# Tuning a minibinder against a Flavobacteriales nucleotidyltransferase

Target nucleotidyltransferase: MDYKIESKNIEHPLLKPVLEDLIPVFEKRGIKFYIIGAVARDIILDLHNEKSSRVTMDLDLAIAISHWDDFKNISVDILSLSNFTKDPNQQQRFLFREKFQVDIVPYGSIKDQDDKIYWPPDESFAMSVIGFEEAEQNLISINLDNELHFDIVSLEGVFLLKLFAWKDRFRKTSKDAEDLGFILNNYLHINRDISYTEPYNKVYDLEDFTELRAGAIILGIKLNEMLSNSPPVKAKVKSLLEEDLKIEESSKLFNQIIETNNNLKFDDVAEAIALIDEELS

Starting binder: QFFFFDSNGDAERQFREFLDEVGDLDDLDRAFADEILKQLRRAREQGASPGRFELITFLLRTFARRHQ

Co-folded model of the target and the binder:
């Protein structure tokens, strides 16, 4: 049922202690969470005997809540623990042992029609949580050291969330595009176990098979399944991809991907993205 | 350990002999082995495009990783 990992194989020395403190807090309140971001990516890589090229010093969690009082109550409980303090400048951020960043991002019915949340009390800070409800649809269950049970976002969920993050911050960083290109490069390899099952096995009938093309098709099918109950979010994904496909060599997305992934060529990235877009019906 | 095809069809035969040596396969390994055999047969009968070569290489690498 759960995928087993060992804390010694994950380059996050404080991850286990942080989760040991946080899991009981969430369980007490009946609040579900899942891990997103670079820790989720690194756990997925470890499951497939791959190594990340980047070391991560933070932890990002998504929590589903119905009322802002849920976040207030969890925050009180977390801050009652001896190892946690609150970051004074970031509404979502806690610090474990004053140095390990733990971001807790709430989503759910507290968001507006544009998938944004507004942090109380003055609501001057908005945060986009687009894709979080959709990424929740295919979480991966983890058993760390046979002791801790928790969920992480799937690789296609990372892709979804990074696509929206890229749209918001591509002028400031290329790291989201780097991660998107990494996923394109590795999707078939990581998802090889489902690739022989329907409907994914259609990739074996391609006349022009490449690992990139096959991975893109399978990723597109998985994204379409994930977004099946969220037509507005699916439409936003398609609009993003089609905008970059239309402007061809002027695409910031495709150019950032090839600049951060030396083995990928522009035409191959554009084709992979087109294949993903085609699967989003 | 693995041969990529030539005109003689030796790659398909050699892979079948390898499967006999491996013994019992779980369902996932059997599915990959069946796909490998299918693609090797197509290569013998229809020739090996660059795409078919890349596919066979991917499948063999995946199968070998699971058994070594």
């Amino acid at each position: 049922m759960d995928y087993k990992i060992e804390s010694k194989n994950i380059e996050h020395p404080l991850l286990k202690p942080v989760l040991e403190d946080l899991i009981p807090v969430f369980e007490k309140r009946g609040i579900k969470f899942y891990i997103i971001g670079a820790v989720a990516r690194d756990i997925i890589l470890d499951l497939h005997n791959e190594k990340s090229s980047r070391v991560t010093m933070d932890l990002d969690l998504a929590i589903a809540i119905s009322h802002w009082d849920d976040f207030k109550n969890i925050s009180v409980d977390i801050l009652s623990l001896s190892n946690f303090t609150k970051d004074p400048n970031q509404q979502q951020r806690f610090l474990f042992r004053e140095k390990f960043q733990v971001d807790i991002v709430p989503y759910g019915s507290i968001k507006d029609q544009d998938d944004k949340i507004y942090w109380p009390p003055d609501e001057s800070f908005a945060m986009s949580v687009i894709g979080f409800e959709e990424a929740e649809q295919n979480l991966i269950s983890i058993n760390l050291d046979n002791e801790l049970h928790f969920d992480i976002v799937s690789l296609e969920g990372v892709f979804l969330l990074k696509l929206f993050a890229w749209k918001d911050r591509f002028r400031k960083t290329s790291k989201d595009a780097e991660d998107l290109g990494f996923i394109l490069n590795n999707y078939l390899h990581i998802n090889r176990d489902i690739s022989y099952t329907e409907p994914y096995n259609k990739v074996y009938d391609l006349e022009d098979f490449t690992e990139l093309r096959a991975g893109a098709i399978i990723l597109g099918i998985k994204l379409n399944e994930m977004l099946s109950n969220s037509p507005p979010v699916k439409a936003k994904v398609k609009s993003l991809l089609e905008e970059d496909l239309k402007i061809e060599e002027s695409s910031k997305l495709f150019n950032q991907i090839i600049e951060t992934n030396n083995n990928l060529k522009f035409d191959d990235v554009a084709e992979a993205i087109a294949l993903i877009d085609e699967e989003l019906s | 350990q693995f041969f990529f095809f030539d005109s003689n069809g030796d790659a398909e035969r050699q892979f079948r002999e390898f499967l006999d040596e491996v013994g019992d396969l779980d369902d996932l390994d059997r599915a990959f082995a069946d796909e490998i055999l299918k693609q090797l047969r197509r290569a013998r009968e229809q020739g090996a495009s660059p795409g078919r070569f890349e596919l066979i290489t991917f499948l063999l690498r995946t199968f070998a990783r699971r058994h070594q």

The binder's second and third helices face a patch of helix and loop spanning target residues Leu188 to Arg213. The binder has only 68 residues, so higher numbers always belong to the target.

Every structure and outcome here comes from computation, and none from experiment. Each step mutates the reference, the best design so far, and is compared with it.

## Step 1

Q: Binder residues Ala31 and Glu35 rest on the target's Tyr196 and Tyr204 respectively, and Arg65 hydrogen-bonds to His189. Is the binder improved by p.Ala31Ser + p.Glu35Asp + p.Arg65Leu?

A: It appears not; predicted binding worsens. No reliable pose emerges, so the cause is unclear.

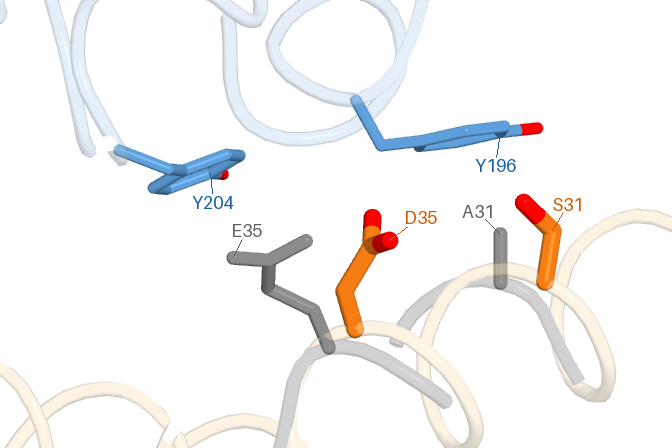
p.Glu35Asp and p.Ala31Ser near Tyr196 and Tyr204, overlaid on the earlier pose, with old side chains gray, new ones orange and target residues blue. Dashes in these pictures mark polar contacts in a single prediction; only those that persist from model to model count as bonds in the text.

## Step 2

Q: Glu35 touches Tyr204, while Phe58 sits against Leu188, Phe209 and Glu211. With p.Glu35Arg + p.Phe58Tyr, is binding tightened or loosened?

A: Loosened, the model suggests, and the pose is uncertain. An added hydroxyl may suit Phe58's partly greasy surroundings poorly, but either mutation could be responsible.

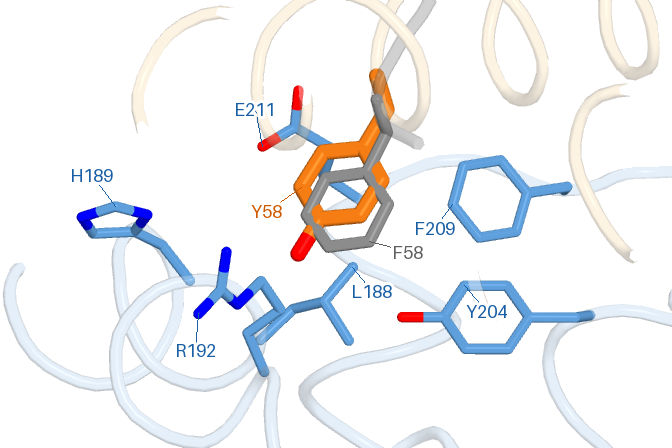
p.Phe58Tyr among Leu188, His189, Arg192, Tyr204, Phe209 and Glu211.

## Step 3

Q: Gln39 hydrogen-bonds to Tyr204's backbone. Is binding impaired by p.Gln39His?

A: Yes, in the prediction, which settles on no clear pose. Histidine's ring may be unable to reproduce the flexible amide's bond.

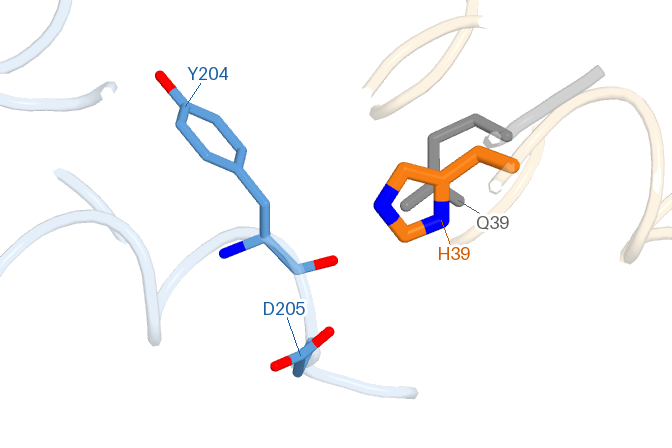
p.Gln39His beside Tyr204 and Asp205.

## Step 4

Q: Glu35 meets Tyr204, Arg42 pairs with Asp205, and Gly51 grazes the Glu207–Phe209 loop. Does p.Glu35Ala + p.Arg42Trp + p.Gly51Ala improve the binder?

A: It appears not; modelled binding weakens, without a dependable pose. Losing the salt bridge or crowding the loop could each contribute.

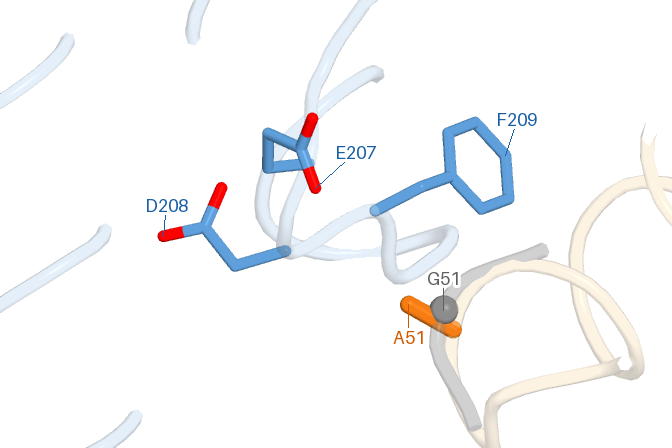
p.Gly51Ala facing Glu207, Asp208 and Phe209.

## Step 5

Q: Leu55 lies against Tyr204 and Phe209. Does p.Leu55Ala tighten or loosen binding?

A: It tightens predicted binding, and the variant becomes the reference. Ala55 touches only Phe209, while Glu35 gains a hydrogen bond to Asn201 and Gln39 settles against Tyr204. Some contacts go, including Arg65's bond to His189. A smaller side chain may let the helices seat more comfortably.

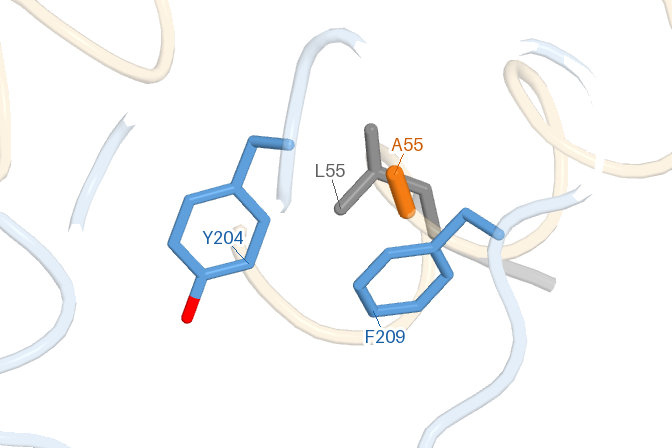
p.Leu55Ala next to Tyr204 and Phe209.

## Step 6

Q: Lys38 forms a salt bridge with Asp205, and Ser49 hydrogen-bonds to Glu207. Is binding impaired by p.Lys38Glu + p.Ser49Asn?

A: Yes, it is predicted to suffer. Glu38 finds no lasting partner, Asn49 only brushes Glu207, and Arg42 and Arg52 lose their bridges to Glu207. Added negative charge probably suits this acidic stretch poorly, though the serine's loss may matter too.

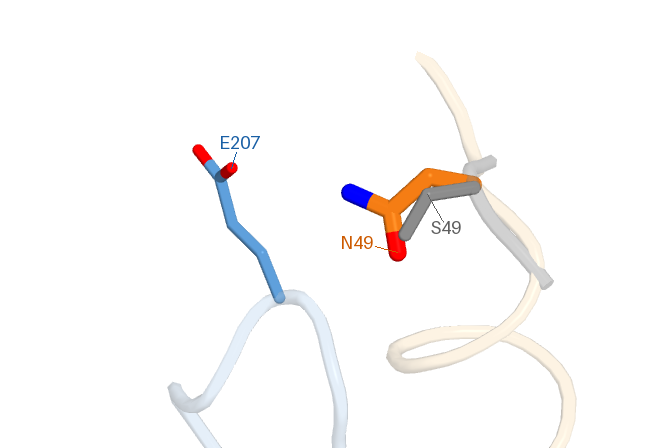
p.Ser49Asn beside Glu207.

## Step 7

Q: Glu35 hydrogen-bonds to Asn201 and touches Tyr204, but lies near the like-charged Asp205. Is the binder improved by p.Glu35Lys?

A: It appears not; computed binding worsens. Lys35 bridges to Asp205, but the Asn201 hydrogen bond disappears, as do the Lys38–Asp205 and Arg61–Glu211 bridges. In this background, the new pairing seems to displace more than it adds.

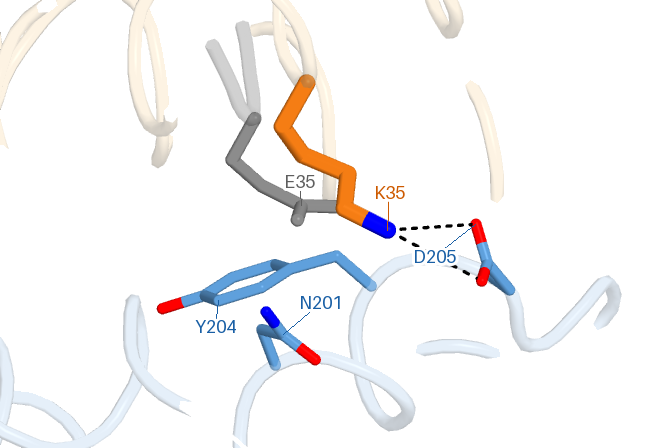
p.Glu35Lys with Asn201, Tyr204 and Asp205.

## Step 8

Q: Ala31 now just skims Tyr196, and Gly51 the Leu206–Phe209 loop. With p.Ala31Ile + p.Gly51Leu, is binding tightened or loosened?

A: Greatly loosened, by the look of the prediction, with no trustworthy pose. One or both positions may lack room for a bulky side chain.

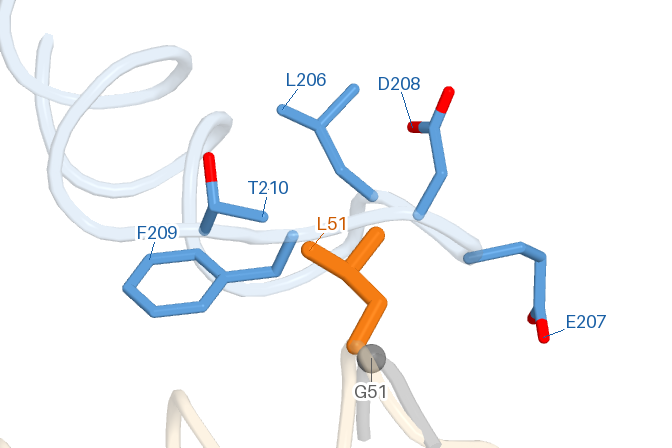
p.Gly51Leu against Leu206 through Thr210, overlaid on the earlier pose.

## Step 9

Q: Leu59 nestles against Tyr196 and Tyr204. Is binding impaired by p.Leu59Phe?

A: Yes, severely in the model, and the binder cannot be placed with confidence. A rigid ring probably fits badly by these tyrosines.

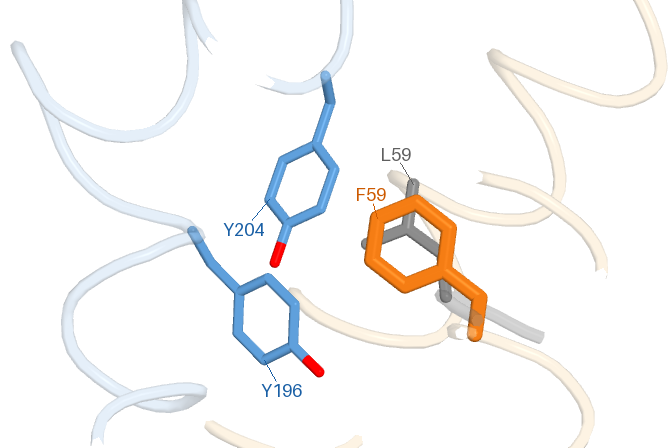
p.Leu59Phe by Tyr196 and Tyr204.

## Step 10

Q: Phe32 leans on Tyr196, Glu35 contacts Asn201 and Tyr204, and Lys38 pairs with Asp205. Does p.Phe32Lys + p.Glu35Gln + p.Lys38Phe improve the binder?

A: It appears not; predicted binding falls sharply. Lys32 keeps Tyr196 and bridges to Asp193, but Gln35 holds only Tyr204, and Phe38 hardly reaches Asp205. The Arg42–Glu207 and Arg66–Asp193 bridges also break. The lost polar contacts plausibly outweigh the gain.

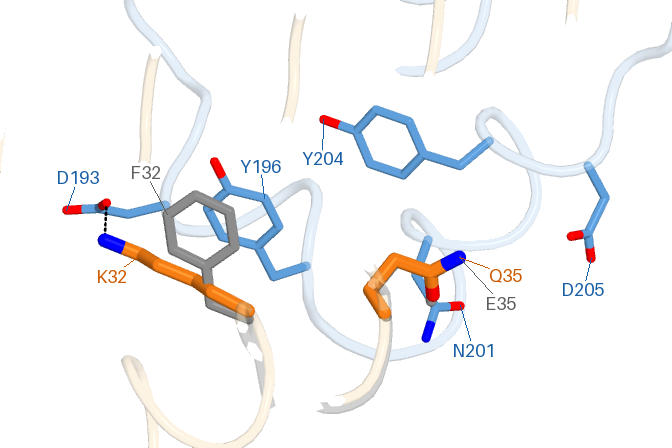
p.Glu35Gln and p.Phe32Lys with Asp193, Tyr196, Asn201, Tyr204 and Asp205.

## Step 11

Q: Arg42 bridges to Asp205 and Glu207, while Leu59 meets Tyr196 and Tyr204. Does p.Arg42Asn + p.Leu59Asp tighten or loosen binding?

A: Modelled binding loosens drastically, leaving no credible pose. Removing a well-paired charge and burying an acid against aromatic rings could both be costly.

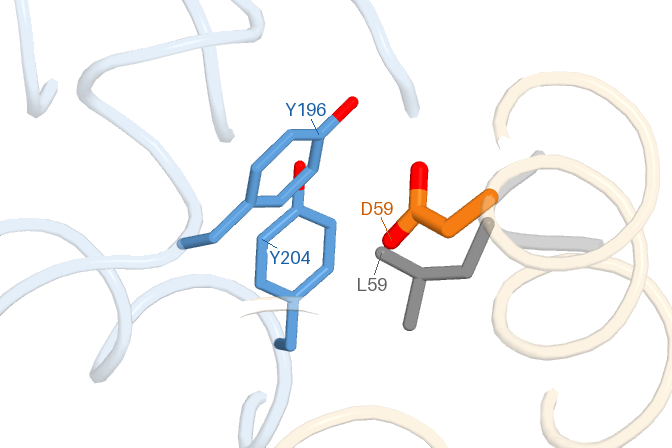
p.Leu59Asp near Tyr196 and Tyr204, overlaid on the earlier pose.

## Step 12

Q: Glu54 touches Phe209 and Thr210, close to the similarly negative Glu211, and Arg66 pairs with Asp193. Is binding impaired by p.Glu54Arg + p.Arg66Lys?

A: Not at all; predicted binding is enhanced, and both mutations enter the reference. Arg54 lies on Phe209 and hydrogen-bonds to its backbone. Lys66 has no stable partner, and Thr62 leaves Arg192. Relieved repulsion and the new bond may explain the gain, though neither mutation is tested alone.

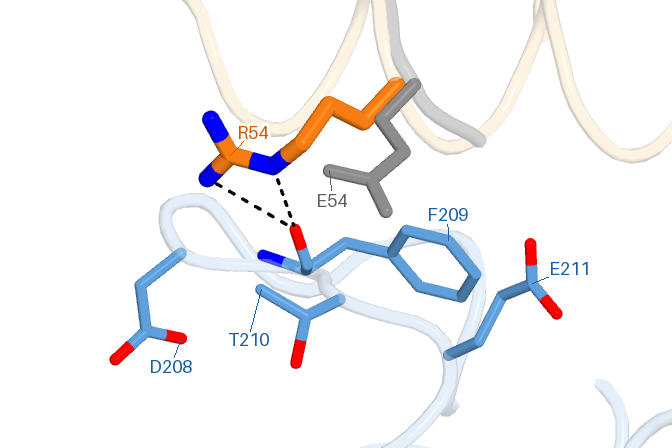
p.Glu54Arg alongside Asp208, Phe209, Thr210 and Glu211.

## Step 13

Q: Glu35 contacts Asn201 and Tyr204 near Asp205, Leu59 touches Tyr196 and Tyr204, and Arg61 now lacks a regular partner. Is the binder improved by p.Glu35Lys + p.Leu59Met + p.Arg61Asp?

A: It appears so in the model, and all three carry forward. Lys35 takes over Asp205 from Lys38, Met59 rests on Tyr204, and Asp61 bridges to Arg192. Leu28 shifts onto Tyr196 and Thr197, and Phe32 reaches Tyr204. Better charge matching and a flexible methionine may both help. Lys35 alone scored worse in step 7, so its value may depend on its company.

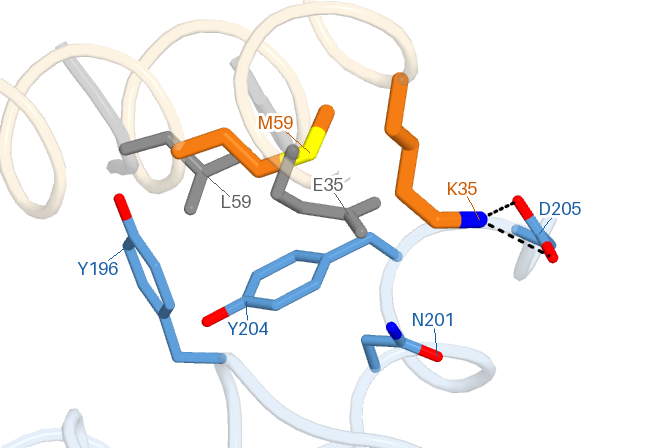
p.Glu35Lys and p.Leu59Met with Tyr196, Asn201, Tyr204 and Asp205.

## Step 14

Q: Asp29 hydrogen-bonds to Tyr196, and Met59 touches Tyr204. Arg52 bonds to the backbone of Tyr204, Asp205 and Leu206 and pairs with Glu207. With p.Asp29Met + p.Arg52His + p.Met59Thr, is binding tightened or loosened?

A: Much loosened, according to the prediction, and the pose is unresolved. Histidine probably cannot sustain arginine's network, but the other mutations may share the blame.

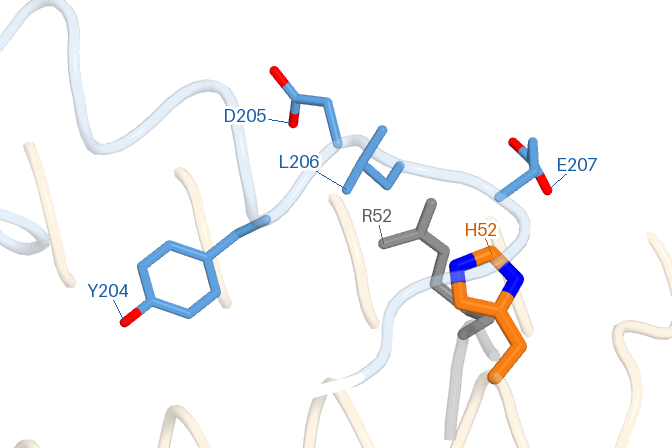
p.Arg52His facing Tyr204 through Glu207, overlaid on the earlier pose.

## Step 15

Q: Ser7 has no persistent target contact, Leu28 touches Tyr196 and Thr197, and Arg52 grips the Tyr204–Glu207 stretch. Is binding impaired by p.Ser7Pro + p.Leu28Val + p.Arg52Lys?

A: No, predicted binding is roughly preserved, and the reference stays. Pro7 remains unengaged, Val28 keeps Tyr196, and Ala55 reaches Tyr204. Lys52 loses the backbone bonds but retains the Glu207 bridge, hinting that a long, positive side chain suffices.

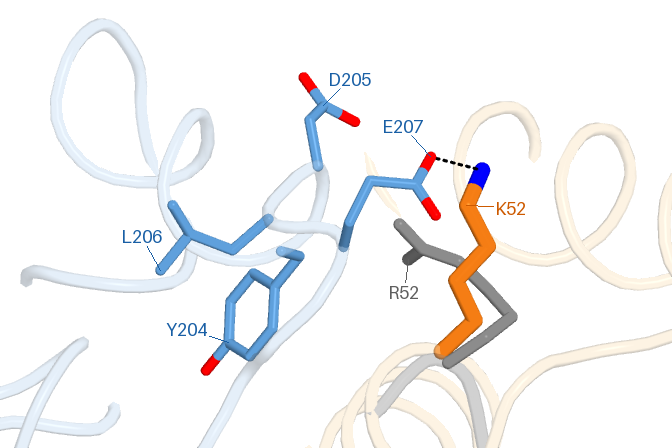
p.Arg52Lys beside Tyr204, Asp205, Leu206 and Glu207.

## Step 16

Q: Phe58 is surrounded by Leu188, His189, Arg192, Tyr204, Phe209 and Glu211. Does p.Phe58Thr improve the binder?

A: It appears not; computed binding is far weaker. Thr58 reaches only Tyr204 and Phe209, and Lys35 slips off Asn201. Threonine likely leaves much of this pocket empty.

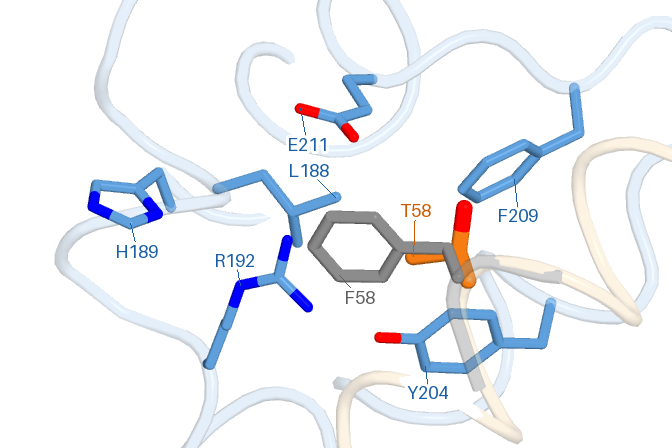
p.Phe58Thr amid Leu188, His189, Arg192, Tyr204, Phe209 and Glu211.

## Step 17

Q: Asp29 hydrogen-bonds to Tyr196, Lys35 touches Asn201 and pairs with Asp205, and Arg65 lies against the like-charged Arg192. Does p.Asp29Tyr + p.Lys35Gln + p.Arg65Trp tighten or loosen binding?

A: It loosens predicted binding, so the reference stands. Tyr29 and Trp65 still touch Tyr196 and Arg192 respectively, but Gln35 makes only glancing contact. Position 29's hydrogen bond and the Asp61–Arg192 bridge vanish. Extra aromatic bulk apparently fails to repay these polar losses.

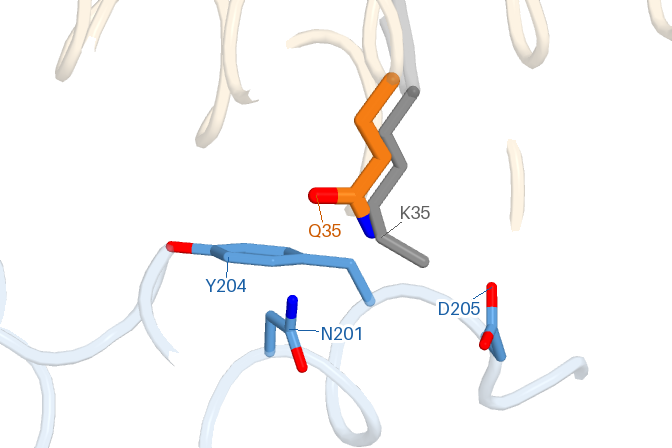
p.Lys35Gln near Asn201, Tyr204 and Asp205.

## What this target wants

The best design comes from step 13 and carries p.Glu35Lys + p.Glu54Arg + p.Leu55Ala + p.Leu59Met + p.Arg61Asp + p.Arg66Lys. Its predicted binding is far better than the starting binder's, with a confidently modelled interface.

Final binder: QFFFFDSNGDAERQFREFLDEVGDLDDLDRAFADKILKQLRRAREQGASPGRFRAITFMLDTFARKHQ

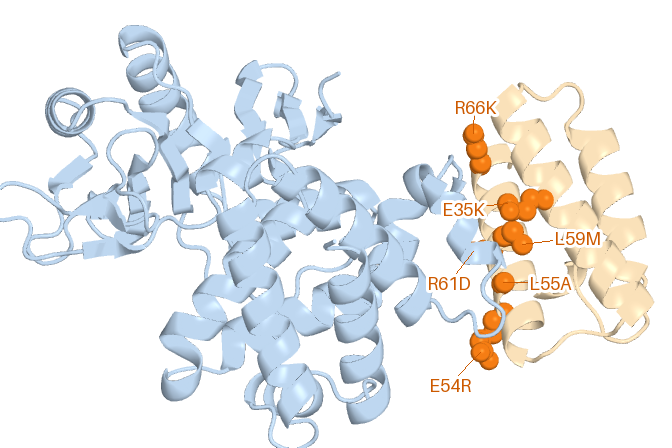
The final complex, with the target pale blue, the binder pale orange and side chains that differ from the start as orange spheres.

The predictions favor a closely fitted nonpolar core. Binder Phe58 fills the pocket around the target's Leu188 and Phe209, with a small alanine at 55 and a flexible leucine or methionine at 59 beside Tyr204. Leu28 and Phe32 cover Tyr196.

Around that core, they favor matched polar partners: arginine or lysine at 52 for Glu207, and Gln39 and Arg54 for the target's backbone. Asp29 bonds to Tyr196 and Asp61 pairs with Arg192. Lys35 serves Asp205, though it is favored only in combination.

The predictions argue against threonine at 58, phenylalanine at 59 and histidine at 39. Less certainly, since these come in groups, they also discourage bulk at 31 and 51, an acid at 59, and stripping positive charge from 38, 42 or 52.